The target was a CAP-Gly domain-containing protein from Protostomia.

Target sequence: MSGQGSKAGTLKYRGTTEFAPGDWCGVELDEPVGKNDGSVEGVRYFKCEPKFGLFAPAHKLSKSPSSRRPSTMSDPPAAWICP

Starting minibinder sequence: SDEALAKELLQRYDVSWIGAGFSDEDLEELERLAERDPERARRIFERRLRRLIRATRTPRLRRRRRRFLRELLRVSIREVIRFIRELFARIRVQ

Folding the sequences together gives this model.
Amino acid sequence: MSGQGSKAGTLKYRGTTEFAPGDWCGVELDEPVGKNDGSVEGVRYFKCEPKFGLFAPAHKLSKSPSSRRPSTMSDPPAAWICP
Amino acid sequence: SDEALAKELLQRYDVSWIGAGFSDEDLEELERLAERDPERARRIFERRLRRLIRATRTPRLRRRRRRFLRELLRVSIREVIRFIRELFARIRVQ
Repeated sequence: MSGQGSKAGTLKYRGTTEFAPGDWCGVELDEPVGKNDGSVEGVRYFKCEPKFGLFAPAHKLSKSPSSRRPSTMSDPPAAWICP
Repeated sequence: SDEALAKELLQRYDVSWIGAGFSDEDLEELERLAERDPERARRIFERRLRRLIRATRTPRLRRRRRRFLRELLRVSIREVIRFIRELFARIRVQ
């Protein structure tokens, strides 16, 4: 298990996008190893130099993705703090 | 080389959308499978891509993603999965 290609950057956008479903993070990378300039398919989310921008699903910035079905959907307010 | 061909394909297409369909663990498992059974890995990978493509609302974008799927037949699936895994690896934000 040898991780390669560690990428450092600054979070510039968090939310939904028009290019794909789900919760996305737009990151301005410290090196030009990304894919865009903060825009995708003509829609601007943030601004950076070309190839410094990268969009990844929000769960890629954490160790494990969240469950598809939120188990707290019908929980009372106190259950949010006591899973 | 197989690596060069996959790299060329992935430079022509923004493949970030593929991340919506695969966890880090999914990609690790697929890469391992591609070492021993690349045709099965390809079928699994492409099936999920077709699902993502069907969910694509913009017709121009959907057509481009279908073109990517067709071009995927001409490259090593192992190299493609490896590059996609590396694209999302270890993203650290401040």

All structures and effects described here came from computational prediction, not measurement, and may not reflect real binding.

The first variant combined G19Y in helix 2, A89S in a loop and I91P in the C-terminal strand. Ile91 had packed against target Leu54 and Leu61, whereas Gly19 and Ala89 had only grazed the target. The variant was predicted to bind less avidly than the starting design, which remained the reference. It could not be placed reliably on the target. Proline may have disrupted the strand, although its effect was not isolated.

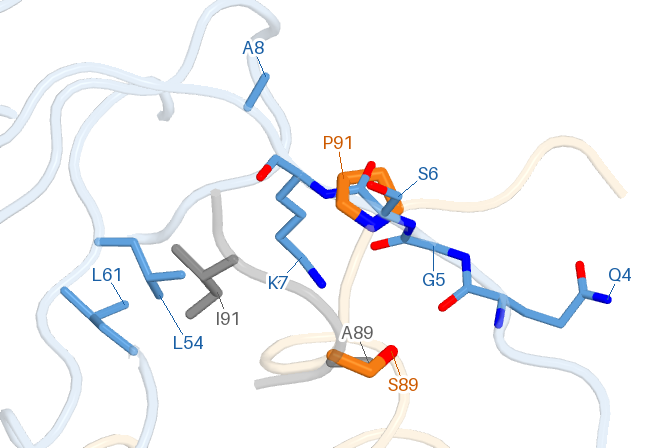
I91P and A89S overlaid on the earlier pose near target Lys7, Leu54 and Leu61, with old side chains in gray, new ones in orange and target residues in blue. Each close-up shows one of several predicted models, with close polar atoms joined by dashes; the text counts only contacts that most of the models share.

F88L changed a helix 6 residue that had rested on target Ala56, Pro57 and Lys60. The computed verdict on binding was strongly unfavorable. No dependable binding mode emerged, suggesting that leucine could not replace the broad aromatic ring on this patch.

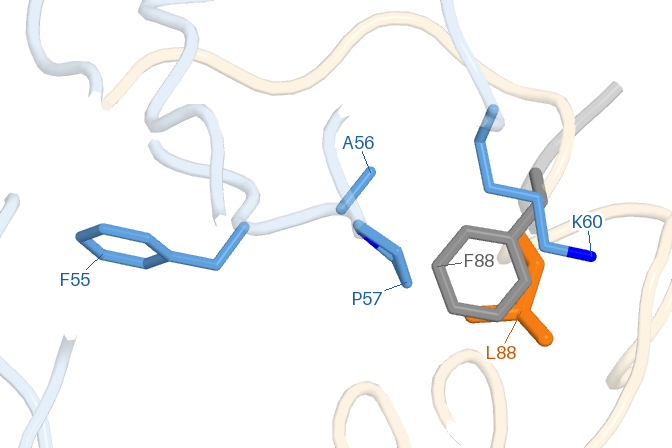
F88L overlaid on the earlier pose beside target Ala56, Pro57 and Lys60.

L10R, R90Y and I91Q were introduced together. Leu10 in helix 1 had hydrogen-bonded through its backbone to target Lys35, loop residue Arg90 had contacted target Ser6 and Lys7, and Ile91 had covered target Leu54 and Leu61. Predicted binding fell sharply. The pose was uncertain, but a polar glutamine facing two leucines was one plausible cause.

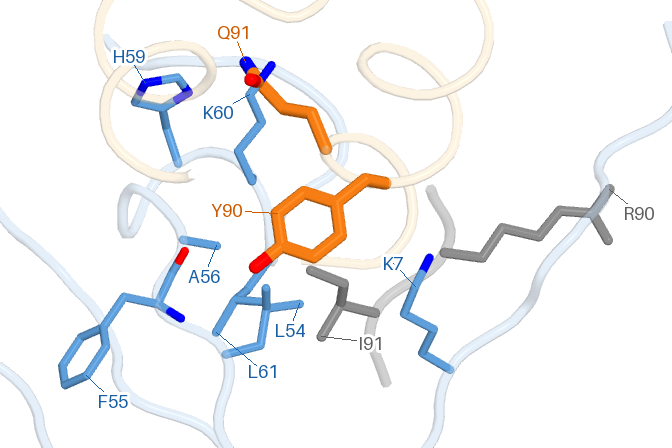
R90Y and I91Q overlaid on the earlier pose near target Lys7, Leu54 and Leu61.

The next variant carried R65H in helix 5, R92I in the strand and Q94N at the C-terminus. Arg65 had hydrogen-bonded to the backbone of target Phe19, while Arg92 had paired backbones with target Lys7 and Gly9, and Gln94 with Gly9. In silico, affinity improved greatly, and this variant became the reference. Those bonds persisted, and Ile92 added packing on target Ser64. Elsewhere, binder Asp14, Trp17 and Leu61 gained contacts with target Asn36, Phe19 and Glu18, respectively. The β-branched isoleucine may have stabilized the strand, but no single mutation could be credited.

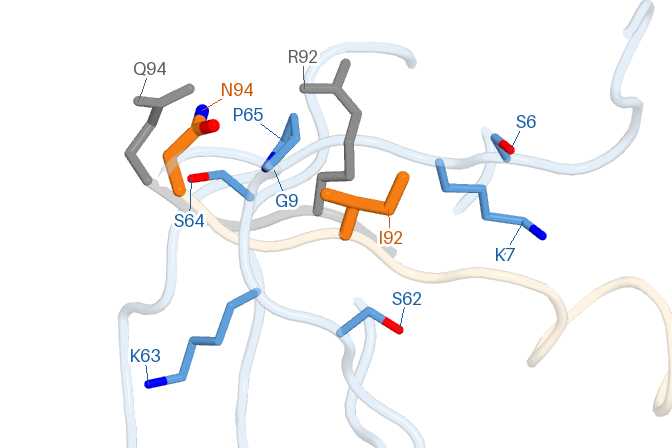
R92I and Q94N with target Lys7, Gly9 and Ser64.

Q11D in helix 1 was paired with R64A in helix 5. Gln11 had brushed target Lys35, and Arg64 had packed against target Glu41 and formed a salt bridge with it. Of the two designs, the better predicted binder was the variant, which became the reference. The Asp11 backbone hydrogen-bonded to target Lys51, and Ala64 still packed on Glu41. The salt bridge thus appeared dispensable, and reduced positive charge may have suited the nearby target lysines.

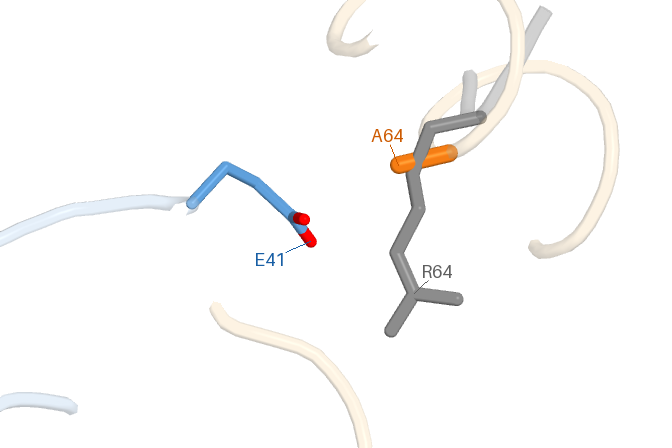
R64A beside target Glu41.

F22E and R60I altered a loop residue whose backbone had bonded to target Lys60 and a helix 5 residue that had bonded to the backbone of target Glu41. This variant was expected to bind less avidly than the reference. Glu22 kept its bond, but Ile60 scarcely reached Glu41, and binder Ser16 and His65 lost hydrogen bonds. Removal of the long arginine hydrogen-bond donor probably contributed.

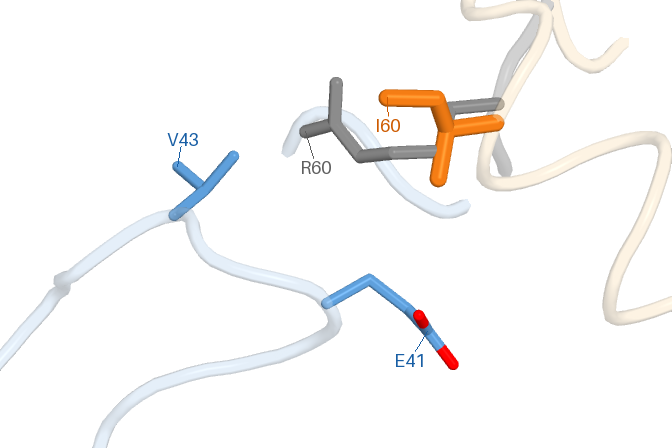
R60I near target Glu41 and Val43.

D14S, W17D and I92S were tested together. Loop residue Asp14 had contacted target Lys35 and Asn36, Trp17 in helix 2 had packed on target Phe19, and Ile92 had paired with the target backbone. The modelled effect on binding was highly unfavorable. Ser92 preserved the pairing, but Ser14 made no stable contact, Asp17 only skimmed target Phe19 and Trp24, and the binder shifted, losing helix 5 contacts. A carboxylate was probably a poor match for that aromatic surface.

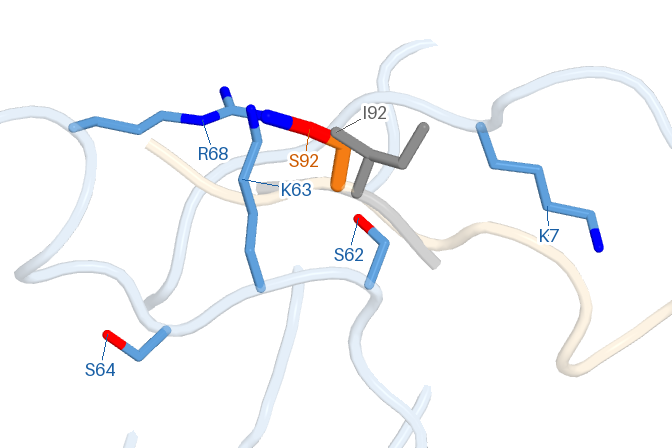
I92S among target Lys7, Ser62, Lys63 and Ser64.

W17P alone replaced the tryptophan lying against target Phe19. Computed binding dropped steeply. Pro17 still touched Phe19, but binder Ala55 lost contact with target Pro21, as did binder Thr58 and Leu61 with target Glu18. As with aspartate, loss of the large ring may have loosened the surrounding interface, and proline may also have strained helix 2.

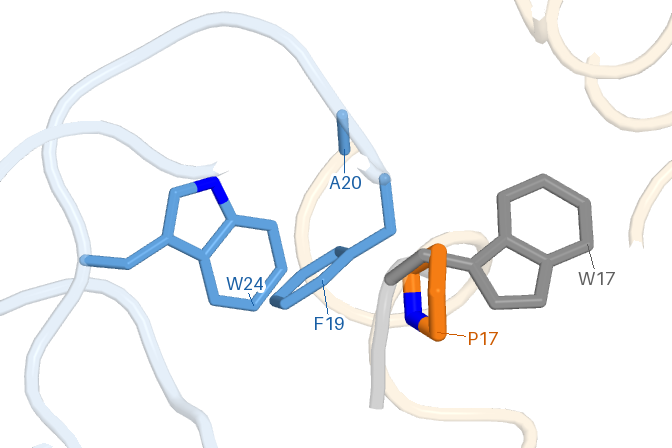
W17P with target Phe19, Ala20 and Trp24.

Another variant combined D11E, A20I and R60S. Asp11 had bonded to target Lys51, Ala20 in helix 2 had packed on target Trp24, and Arg60 had bonded to target Glu41. In silico, affinity declined markedly relative to the reference. Ile20 reached target Pro57 as well as Trp24, but Glu11 made only marginal contacts and Ser60 no lasting ones. Lost hydrogen bonds or added bulk could have been responsible.

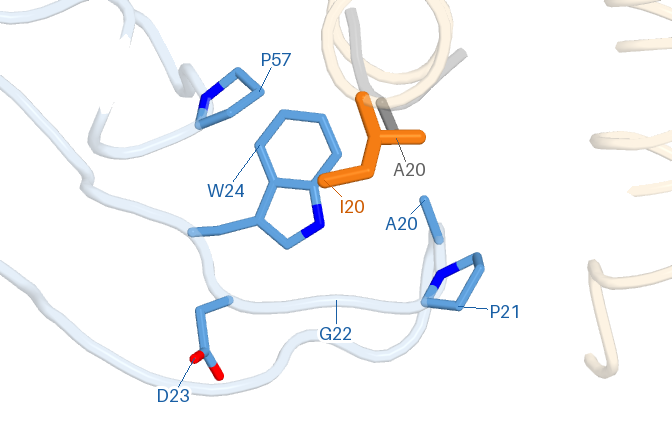
A20I near target Pro21, Trp24 and Pro57.

A20I was then examined alone, enlarging the methyl group that had faced target Trp24. Of the two designs, the reference was by far the better predicted binder. Ile20 again added contact with target Pro57, while binder Ser16, Thr58 and Ala64 lost interactions with target Phe55, Glu18 and Glu41, respectively. The larger side chain seemed to wedge the surfaces apart.

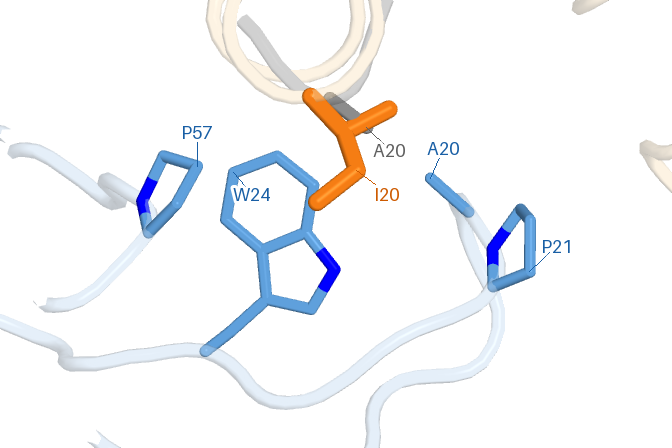
A20I with target Ala20, Pro21, Trp24 and Pro57.

N94A shortened the terminal residue, whose backbone had paired with target Gly9. The variant was predicted to bind less tightly than the reference. Ala94 kept the pairing, but distant binder residues Asp14, Ser16 and Ala64 lost interactions. The local contacts did not explain the result.

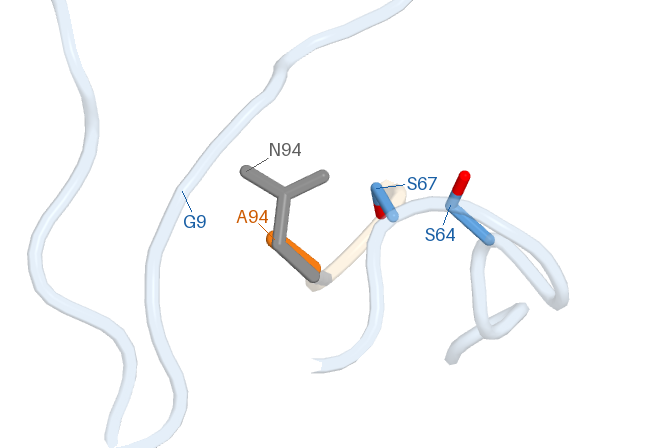
N94A near target Gly9, Ser64 and Ser67.

L61D changed a helix 5 leucine that had packed on target Glu18, Phe19 and Glu41. The computed verdict on binding was favorable, and the variant became the reference. Asp61 retained packing on Phe19 and Glu41 but lay near the like-charged Glu18. Binder Arg60 gained a salt bridge to that glutamate, and binder Thr58 exchanged its hydrogen bond to it for packing. The new bridge may have outweighed the repulsion.

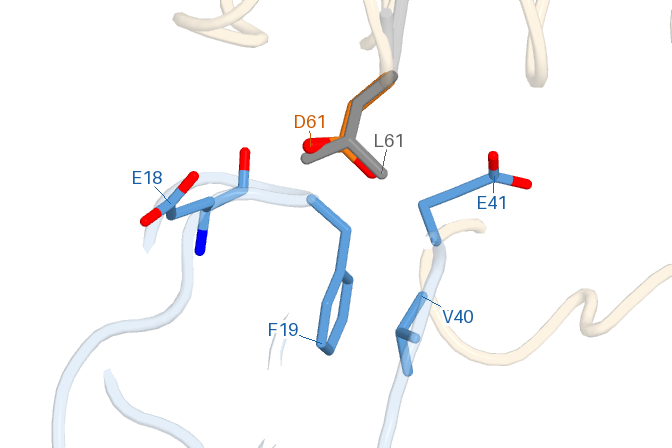
L61D with target Glu18, Phe19, Val40 and Glu41.

A55L in helix 4 was combined with F88L. Ala55 had packed on target Pro21, and Phe88 on target Ala56 and Lys60. Predicted binding went down substantially. Leu55 stayed on Pro21, whereas Leu88 offered only a backbone hydrogen bond to Lys60. Given the earlier F88L result, the missing ring was the likelier cause.

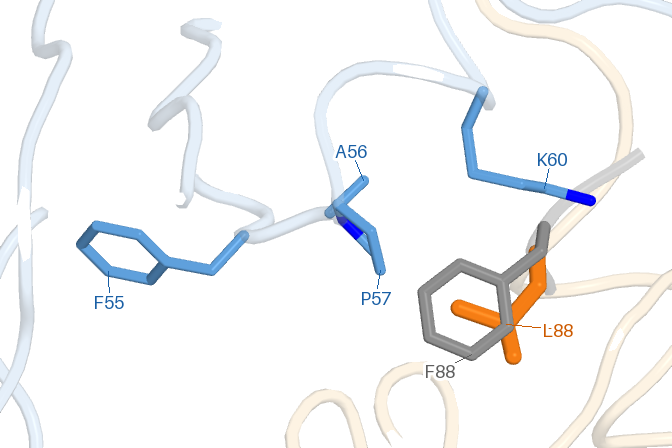
F88L beside target Phe55, Ala56, Pro57 and Lys60.

A89Y and I92T came next. The Ala89 backbone had bonded to target Lys7, and Ile92 had packed on target Ser6 and Ser64 while pairing with Lys7 and Gly9. In silico, affinity fell far below that of the reference. No reliable pose was obtained, so crowding by tyrosine and poorer packing by threonine remained conjectures.

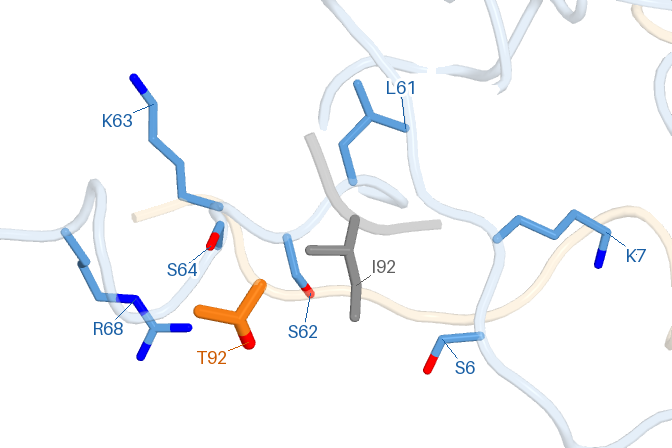
I92T overlaid on the earlier pose near target Ser6, Lys7 and Ser64.

G19Q was paired with F88L. Gly19 had lain at the edge of target Pro57 and Lys60, next to the patch covered by Phe88. Between variant and reference, the stronger predicted binder was the reference. Gln19 packed on target Trp24, Ala56 and Pro57 and hydrogen-bonded to target Phe55 and Lys60. However, Leu88 hardly met Lys60, and binder Ala20, Phe22 and Ala55 lost contacts, apparently outweighing these gains.

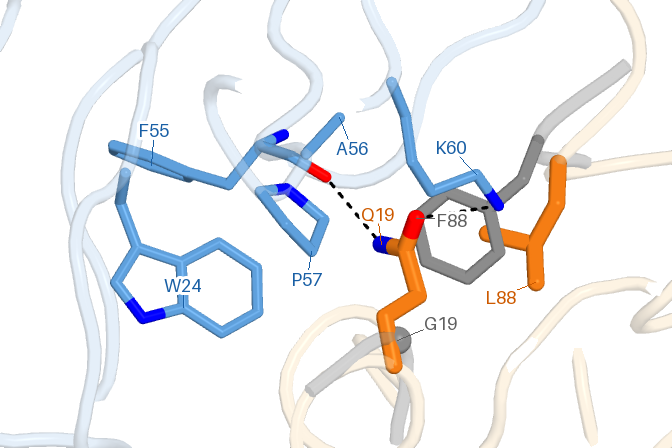
G19Q and F88L with target Trp24, Phe55, Ala56, Pro57 and Lys60.

R60Y and A89D replaced the arginine that had linked target Glu18 and Glu41 and the alanine that had bonded to target Lys7. The variant was expected to bind much less avidly than the reference. Neither new residue held a stable contact, and binder Asp11 and Thr58 also lost theirs. The inability of tyrosine to form the salt bridge probably contributed.

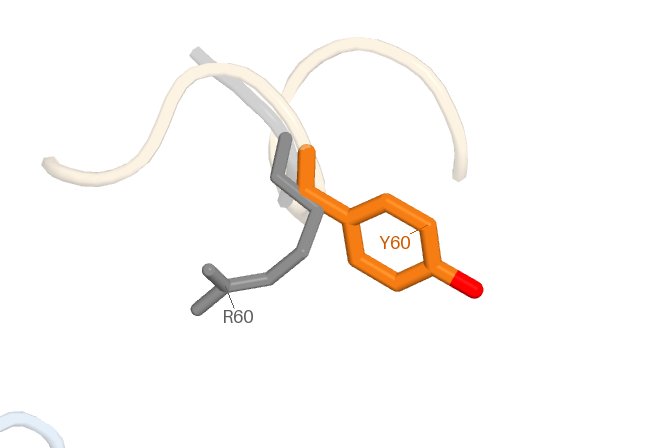
R60Y with the earlier binder overlaid on the new pose and no target residue close enough to draw.

D14Y was also tested with R60Y. Asp14 had packed on target Lys35 and hydrogen-bonded to target Asn36, while Arg60 had engaged the target glutamates. The predicted effect on binding was strongly unfavorable. Both tyrosines made only glancing contacts, and binder Asp11, Ser16 and Trp17 lost interactions. Bulky neutral rings seemed ill suited to these polar sites, although their effects were not separated.

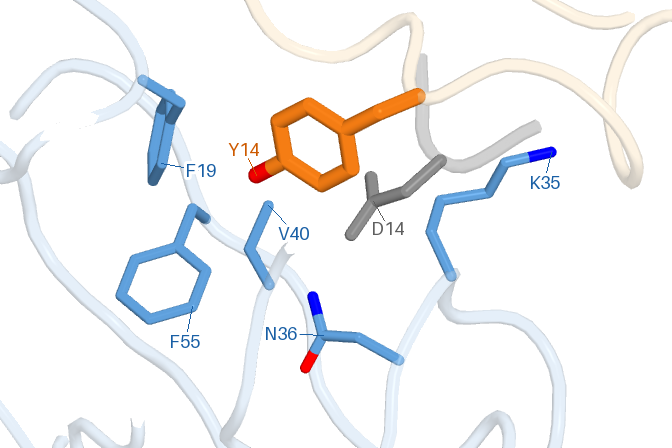
D14Y near target Lys35, Asn36 and Phe55.

F88L was revisited alone in the current reference, where Phe88 had packed on target Ala56 and Lys60. Modelled binding again fell sharply. Leu88 merely grazed target Lys7, and binder Ala89 and Ile91 lost contacts with target Lys7 and Leu54, suggesting that the ring helped seat the adjoining strand. The milder decline when G19Q was also present implied partial compensation by glutamine.

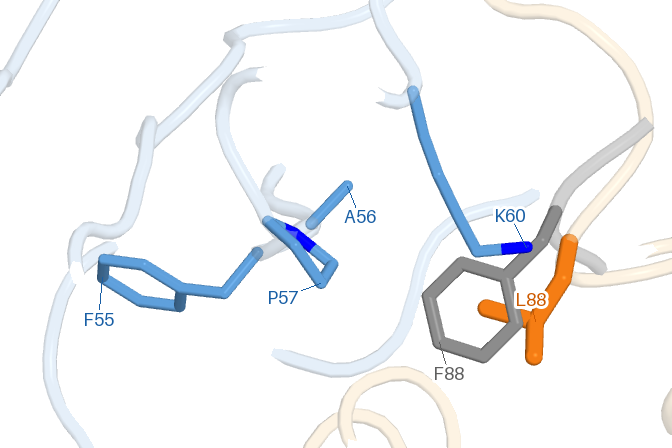
F88L with target Phe55, Ala56, Pro57 and Lys60.

T58S and H65L changed a loop residue that had packed on target Glu18 and the helix 5 histidine that had bonded to the backbone of target Phe19. In silico, affinity declined greatly. The binder could not be positioned with confidence. Leucine cannot form a side-chain hydrogen bond and serine lacks the threonine methyl group, so either change may have mattered.

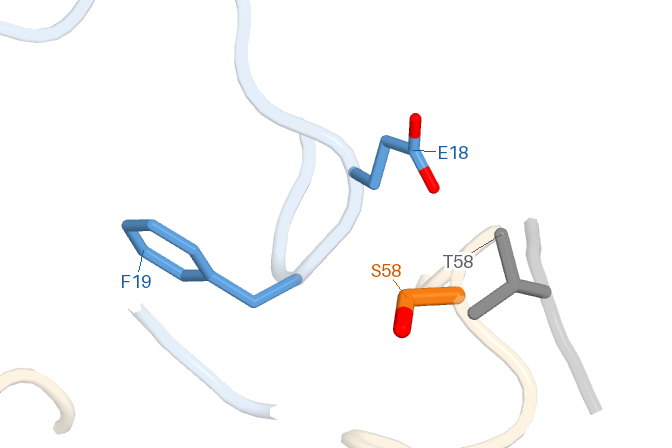
T58S overlaid on the earlier pose beside target Glu18 and Phe19.

The best design overall carried Q11D, L61D, R64A, R65H, R92I and Q94N. It had a confidently modelled interface and was predicted to bind far better than the starting design.

Final sequence: SDEALAKELLDRYDVSWIGAGFSDEDLEELERLAERDPERARRIFERRLRRLIRATRTPRDRRAHRRFLRELLRVSIREVIRFIRELFARIIVN

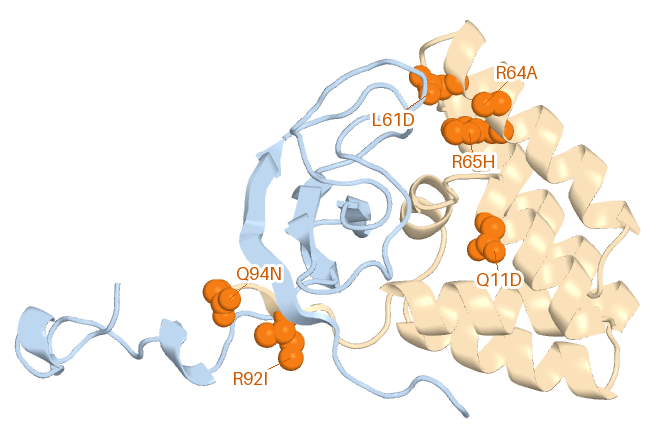
The final complex, with the target in pale blue, the binder in pale orange and side chains that differ from the start as orange spheres.

Taken together, the predictions favored a binder whose C-terminal strand paired with the target backbone at Lys7, Gly9, Ser62 and Ser64. This strand carried hydrophobic, β-branched residues at positions 91 to 93, with Ile91 and Val93 covering target Val27, Leu54 and Leu61. Single mutations gave the clearest support for an aromatic ring at binder position 88 against target Ala56 and Lys60, tryptophan at 17 against target Phe19, a small residue at 20 against target Trp24, aspartate over leucine at 61, and asparagine over alanine at 94.

Combined mutations pointed, less directly, to arginine at binder position 60 for target Glu18 and Glu41, aspartate at 14 for target Lys35 and Asn36, a hydrogen-bonding side chain at 65 for the target Phe19 backbone, and Asp11 together with Ala64. The predictions disfavored leucine at 88, bulk at 20 and proline at 17, as well as variants that replaced Arg60 or Ala89 or put proline or polar residues in place of the strand isoleucines. New local contacts were not favored when they came at the expense of those elsewhere in the interface.